# Side-chain requirements of a minibinder against an IclR-family regulator

The target is a putative bacterial transcriptional regulator of the IclR family, possibly one domain of it, with the sequence: MEKKNQGIQSVEQAFDIIDFFADQKQAISLSDAAEQLEMSKSKLHKYLASLLRVGVVVQDESGNYLHGSKLLELGAKILGRTDIVQTCEPFLHALRQSSQQAAALAVWTTQGPMIVRFLDHPSPVSVNFKIGFYAPVTSSAVGRCFAANLPTSAYESLAKKELNDGSQQWHAFTESCEQIKADFVSVREEVNPVIPGAKAVAAPIFDAVGEMTASIILIGFDSAQPIEQTHLDLISSAAQDISKQLGYLTD

The starting design is a 69-residue minibinder: MSREEALEKFLKKLLRFAKKELGDDAEIKVRNLYYNKIENSLDFDAEVYFKDPKGEDKMTDFEVRLRFN

Co-folded model of the target and the binder:
Amino acid sequence: MEKKNQGIQSVEQAFDIIDFFADQKQAISLSDAAEQLEMSKSKLHKYLASLLRVGVVVQDESGNYLHGSKLLELGAKILGRTDIVQTCEPFLHALRQSSQQAAALAVWTTQGPMIVRFLDHPSPVSVNFKIGFYAPVTSSAVGRCFAANLPTSAYESLAKKELNDGSQQWHAFTESCEQIKADFVSVREEVNPVIPGAKAVAAPIFDAVGEMTASIILIGFDSAQPIEQTHLDLISSAAQDISKQLGYLTD
Amino acid sequence: MSREEALEKFLKKLLRFAKKELGDDAEIKVRNLYYNKIENSLDFDAEVYFKDPKGEDKMTDFEVRLRFN
């Protein structure tokens, strides 16, 4: 007997499969994918037939599968139409120029902070997040920035997994979140395990109802100077100006 | 300095950071290496392999641009 409001299991399964292929760096065989997904080959093949038809996956010359362009196309439409990306764009360019550092924009997802915009700074060496990169919650400037300003229920599961349920580490993390909230910026001079040798600062962006909706980030690799007060002042001022444009009122 | 020497110098520096921050068994691989005429740079993905505290294999990757100007 069918349950009401249960959703459609095949849709949920399809997105598990889509997520799997989005994580693959190289084309993978039906057999290897089925093994890793713990599915029969025949069942997976039926899902792949549909995903091929709609362009979410493609096959190479050897018949192996990899992600196609469909999810990128949908993501680009959403990113191109989101108010936060358009609002932040001129501020990211200004920050990059004035700080001489790379600048990025992140949004919160069910898997934590995700980089959705990255502006490289033309220096002899630059290191860049990939669009779609998920930063850790507890060990990145942007992750801690979100944790300081989101309800605990939004990040607790992810954070506890990262800390292996260590109680001392959890206490230190929550104490740092209290400081970040008071300071309106998050600084992480030790980057581990994001990009070795990089240092970052992040600041929160609030919308008209006072909820954190995004974070901007400045990042540099092996800079001769650590993150300085001028970087903190620049990103804090930019975040406040962006929030004001979104309707956030501080008085 | 040649392009190959610049790449080698950067990889040695990155490996030093990776071992300091992620452990002595950290390793680096380069993927998708090409010369970018527009930027006058070597562009590539750096893949950093390491073990987490439980001994499980982990990888982080990012893009690198080495400019020659």

The site has two main parts. Target residues Asp120 to Lys130 include a strand that pairs with the binder's fourth strand, while the target's Val191 to Gly197 loop, Phe221 and Asp222 face the binder's first helix. All structures and binding outcomes here are predictions, with no affinity measurements behind them.

Every mutation is in the binder. Each mutant is built on, and compared with, the best design so far, called the template.

## 1. Leu22 to Tyr

Leu22, in the first helix, rests against target Pro193. With Tyr introduced, predicted affinity falls sharply. No reliable complex emerges, so the new contacts are unknown; the ring may be too bulky beside this loop.

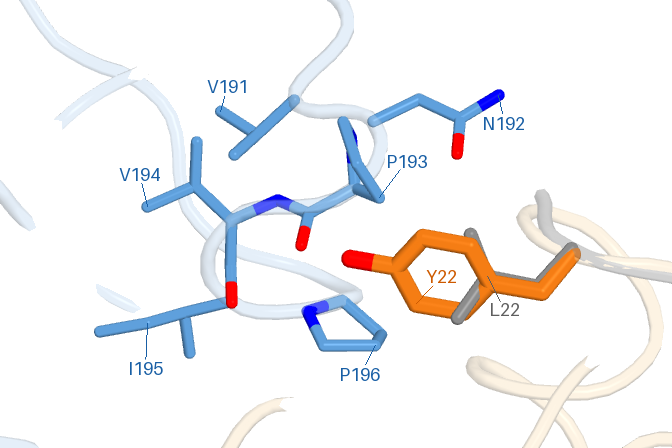
Leu22 to Tyr on the template's pose, with the old side chain gray, the new one orange and target Val191 to Pro196 blue. Throughout, dashed lines are the polar contacts of just the one model drawn; a bond that most other predictions lack is treated as absent in the text.

## 2. Glu21 to Lys, Leu22 to Tyr, Arg67 to Asp

Glu21 touches target Pro196 and hydrogen-bonds to the Gly197 backbone, and Leu22 meets Pro193. Arg67 forms a salt bridge with target Asp120, lies against Pro122 and Pro124, and hydrogen-bonds to Ser123, Pro124 and Ser126. This mutant is predicted to bind far more weakly than the template. Its placement is uncertain. Asp67 may repel target Asp120, although Tyr22 worsens the prediction even alone.

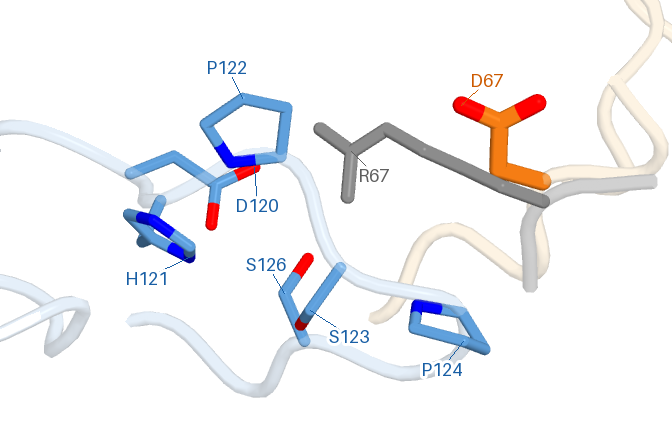
Arg67 to Asp on the template's pose, beside target Asp120, Pro122 and Pro124.

## 3. Arg65 to Gln

Arg65, in the fourth strand, forms a salt bridge with target Asp120 and pairs backbone to backbone with Ser126. Given Gln, the mutant is expected to fall far short of the template. No bound arrangement is well defined. Gln can offer the same backbone bond, so the loss probably lies in arginine's charge, reach or shape.

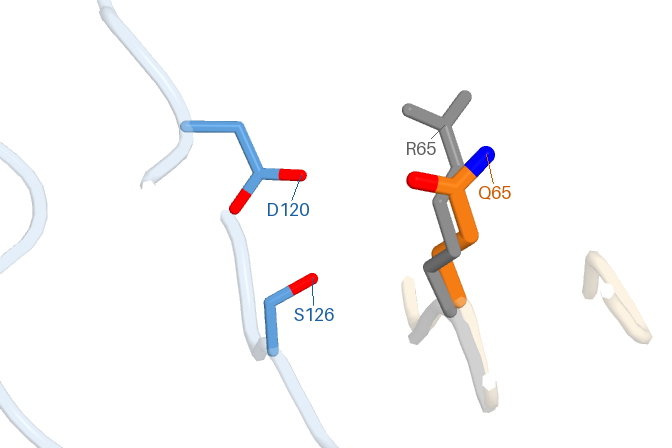
Arg65 to Gln on the template's pose, with target Asp120 and Ser126.

## 4. Lys13 to Gly, Leu66 to Arg

Helical Lys13 makes a salt bridge with target Asp222, while Leu66 on the strand grazes target Pro124 and Val125. The double mutation badly hurts predicted binding and leaves the pose unresolved. Gly may loosen the helix as well as remove the bridge, and Arg may suit its nonpolar neighbors poorly.

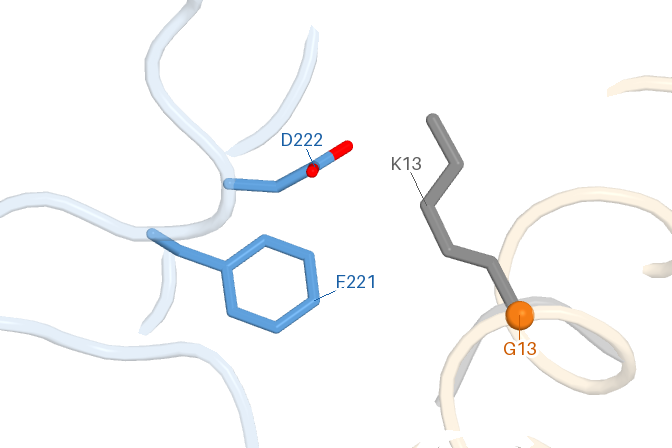
Lys13 to Gly on the template's pose, near target Phe221 and Asp222.

## 5. Phe10 to Arg, Glu21 to Ala, Arg67 to Asp

Helical Phe10 lies against target Val125 and Phe221, Glu21 meets Pro196 and Gly197, and Arg67 engages the Asp120 loop. With all three replaced, computed affinity drops steeply, and no dependable complex results. Charge in a hydrophobic patch and lost polar bonds are both plausible causes.

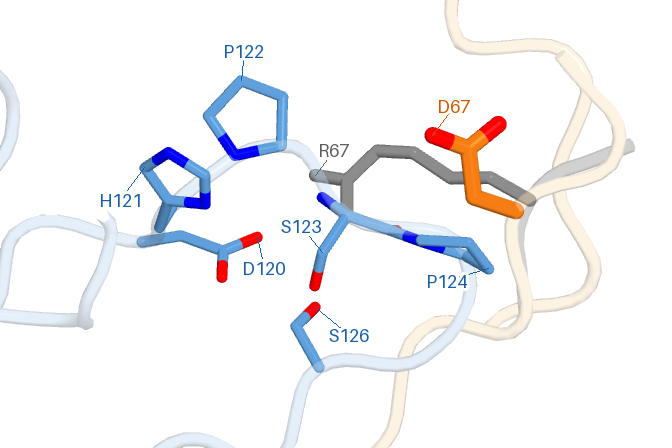
Arg67 to Asp on the template's pose, facing target Asp120 to Pro124 and Ser126.

## 6. Glu63 to Leu, Leu66 to Ile

On the fourth strand, Glu63 pairs with the backbone of target Asn128 and touches Lys130, while Leu66 skims Pro124 and Val125. This mutant is predicted to bind more strongly, and it replaces the starting design as the template. Leu63 keeps both contacts, and Ile66 settles against target Val125. Both new residues may favor the strand conformation, but their contributions are not separated here.

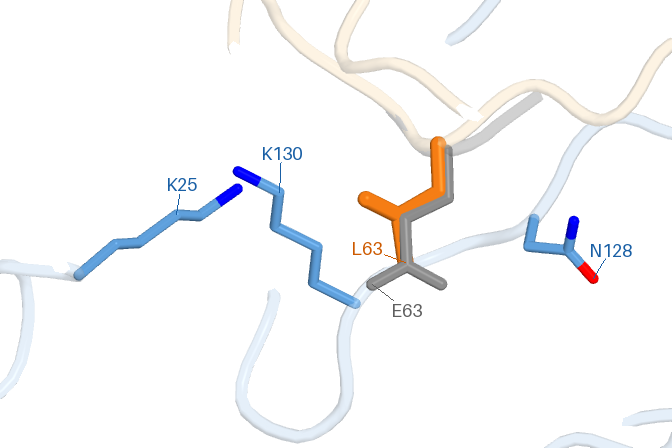
Glu63 to Leu, with target Lys25, Asn128 and Lys130.

## 7. Glu21 to Leu

Glu21 contacts target Pro196 and the Gly197 backbone. Given Leu, the mutant is expected to fall short of the template. Leu21 meets target Pro193 instead, binder Lys13 and Phe17 lose Asp222, and Leu63 loses Lys130. A side chain unable to hydrogen-bond probably anchors the helix less well.

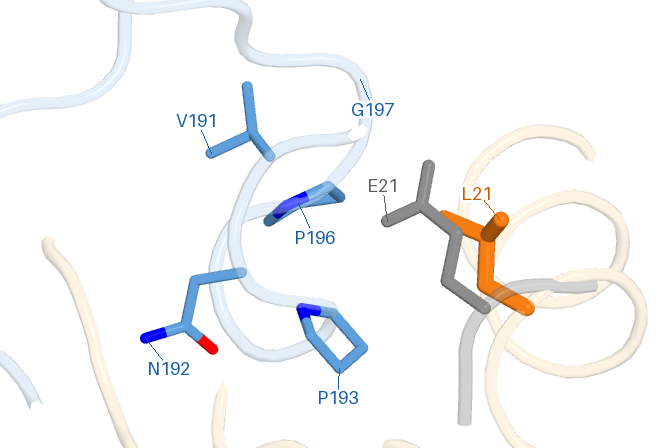
Glu21 to Leu, near target Pro193, Pro196 and Gly197.

## 8. Phe17 to Leu, Ala18 to Leu, Phe62 to Tyr

All three original residues touch target Pro196. Helical Phe17 also covers Gly197, Phe221 and Asp222, and Phe62 on the strand meets Val127 and Ile195. The combined change hurts modelled binding. Tyr62 gains a hydrogen bond to the target Val194 backbone, but both leucines reach only Pro196. Binder Phe10 loses Phe221, Lys13 its salt bridge and Glu21 its hydrogen bond. The missing ring at position 17 may contribute, as may crowding at 18.

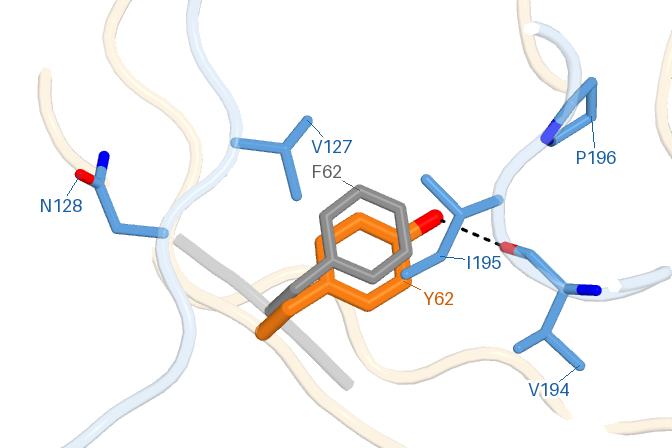
Phe62 to Tyr, among target Val127, Val194 and Ile195.

## 9. Leu14 to Tyr, Phe17 to Tyr, Phe62 to His

In the template, helical Leu14 joins Phe17 and Phe62 around target Pro196. With these mutations introduced, predicted affinity rises, and all three are carried forward. Tyr14 spans target Pro196 and Phe221, while Tyr17 keeps its packing and hydrogen-bonds to Asp222. His62 contacts target Val127, Phe129, Phe133 and Ile195 and bonds to the Val194 backbone, which binder Thr60 releases. Binder Val64 gains Val127 as Val48 leaves Pro196. Broader aromatic packing plausibly explains the joint gain.

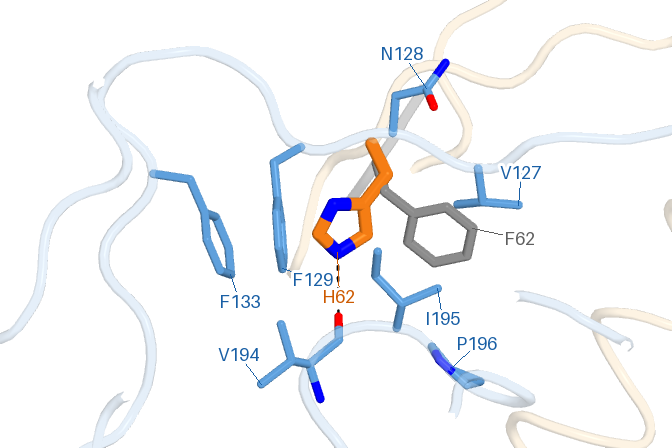
Phe62 to His, among target Val127, Phe129, Phe133, Val194 and Ile195.

## 10. Asp61 to Tyr

Asp61, in the fourth strand, forms a salt bridge with target Lys130. The Tyr mutant is predicted to bind more weakly than the template. The ring leans on Lys130, but binder Asp45 also loses its bridge to that lysine, Tyr17 loses Phe221 and His62 loses Phe129. Packing appears to be a poor substitute for charge pairing here.

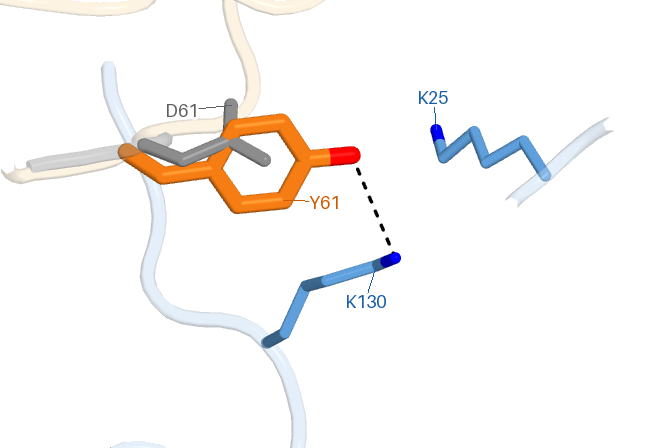
Asp61 to Tyr near target Lys25 and Lys130, with the template laid onto the new pose.

## 11. Tyr17 to Phe

Tyr17 covers target Pro196, Gly197 and Phe221 and hydrogen-bonds to Asp222. Given Phe, the mutant is expected to roughly equal the template, which is retained. Phe17 gives up only Asp222, suggesting that the ring matters more than the hydroxyl.

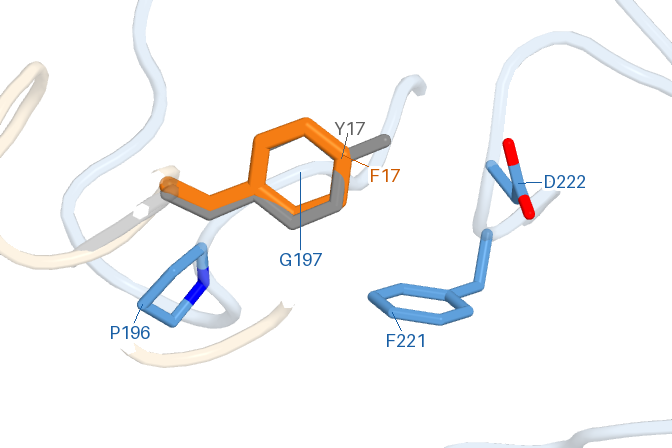
Tyr17 to Phe, with target Pro196, Gly197, Phe221 and Asp222.

## 12. Tyr17 to Trp, Asp45 to Glu, Arg67 to Ser

Tyr17 sits against target Pro196 and Phe221, Asp45 in the third strand pairs with Lys130, and Arg67 holds the Asp120 loop. The triple mutation severely hurts predicted binding, and the binder cannot be placed reliably. Ser is probably too short to replace Arg, though Trp may also crowd the site.

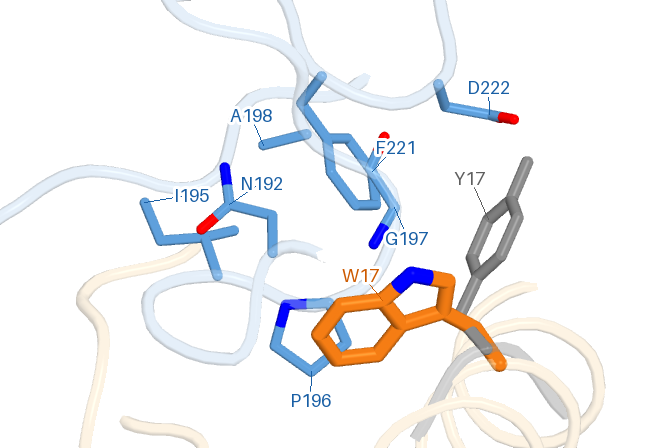
Tyr17 to Trp on the template's pose, near target Pro196, Phe221 and Asp222.

## 13. Lys13 to Ala, Asp61 to Val

Lys13 and Asp61 form salt bridges with target Asp222 and Lys130, respectively. With both charges removed, computed affinity falls greatly. No trustworthy pose remains, perhaps because helix and strand each lose an electrostatic tether.

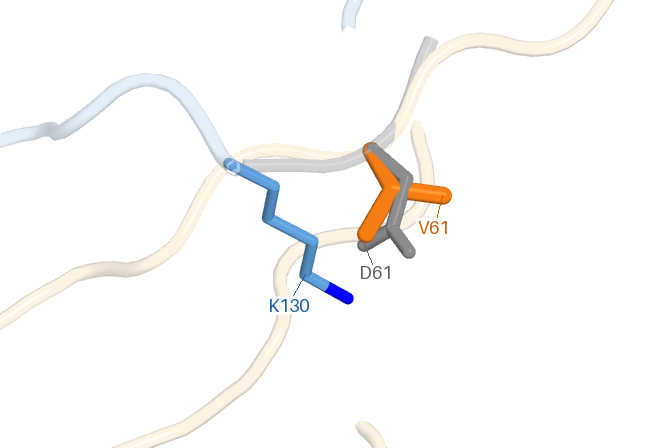
Asp61 to Val on the template's pose, beside target Lys130.

## 14. Ala18 to Leu, Ile66 to Val, Arg67 to Leu

Ala18 touches target Pro196, Ile66 now only brushes Pro124, and Arg67 bonds to Asp120, Ser123 and Ser126. This mutant is predicted to bind much more weakly than the template. Its contacts cannot be assigned. Leu67 cannot make arginine's side-chain bonds, a likely cost, but the other mutations may share the blame.

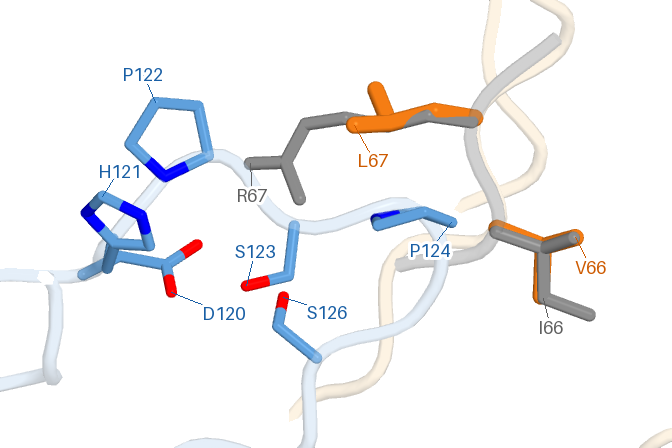
Arg67 to Leu and Ile66 to Val on the template's pose, along target Asp120 to Pro124 and Ser126.

## 15. Glu21 to Arg, Arg65 to Lys

Glu21 meets target Pro196 and Gly197, while Arg65 in this template holds only its backbone bond to Ser126. Given both mutations, the mutant is expected to trail the template by a wide margin. Lys65 keeps that bond, but Arg21 finds no lasting partner and binder Lys54 leaves target Asn164. Losing the hydrogen-bond acceptor at 21 is a plausible cause, though an effect of Lys65 cannot be excluded.

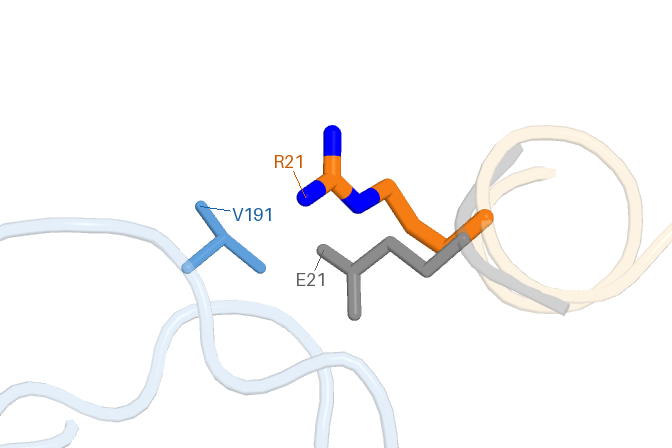
Glu21 to Arg near target Val191, with the template laid onto the new pose.

## 16. Ile66 to Leu

Ile66 makes glancing contact with target Pro124. The return to Leu is about neutral for predicted binding, so Ile stays. Leu66 rests on target Val125, and either aliphatic side chain seems adequate.

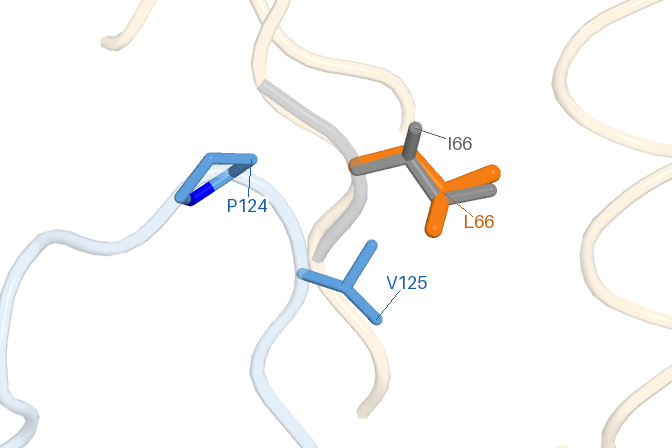
Ile66 to Leu beside target Pro124 and Val125, with the template laid onto the new pose.

## 17. Glu21 to Asp

Glu21 lies on target Pro196 and hydrogen-bonds to the Gly197 backbone. With Asp introduced, predicted affinity rises, and the mutation is kept. Asp21 contacts target Val191 and Asn192 and bonds to the backbones of both Asn192 and Gly197. The shorter side chain probably seats the carboxylate better within the loop.

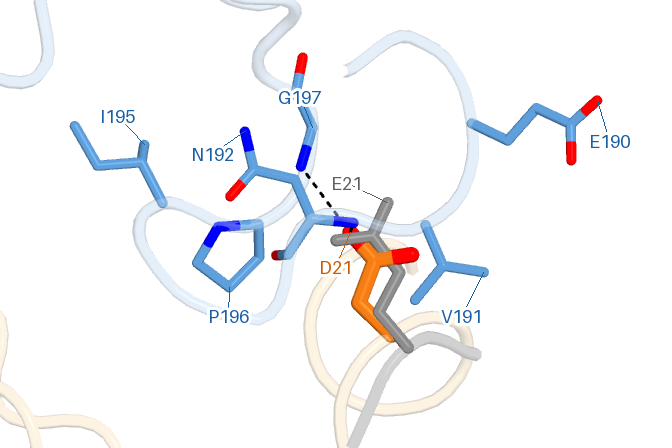
Glu21 to Asp, with target Val191, Asn192, Pro196 and Gly197.

## The resulting design and what the target favors

Mutant 17 is the best design overall and is predicted to bind far better than the start. It carries Tyr14, Tyr17, Asp21, His62, Leu63 and Ile66: MSREEALEKFLKKYLRYAKKDLGDDAEIKVRNLYYNKIENSLDFDAEVYFKDPKGEDKMTDHLVRIRFN

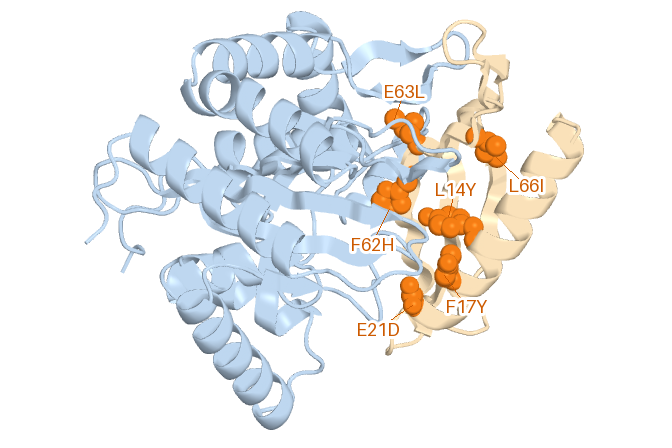
The final complex, with the target pale blue, the binder pale orange and side chains that differ from the start as orange spheres.

On the binder's helix, the predictions favor aromatic residues at 10, 14 and 17 over the surface formed by target Val125, Val127, Pro196 and Phe221, with Phe or Tyr serving at 17. Position 21 prefers a short acid that can bond to the loop backbone. Lys13 is best kept opposite target Asp222, although it is altered only in combination.

On the strands, they favor backbone pairing with target Pro124, Ser126 and Asn128, arginines at 65 and 67 near Asp120, and acids at 45 and 61 facing Lys130. His62 and aliphatic residues at 63 and 66 fit well, though, like Tyr14, they improve the prediction only as members of groups.

Single mutations argue against Leu at 21, Tyr at 22 or 61, and Gln at 65. Combined mutations add less certain warnings against replacing Arg67, enlarging Ala18, removing the ring at 17, or placing charge at 10 or 66.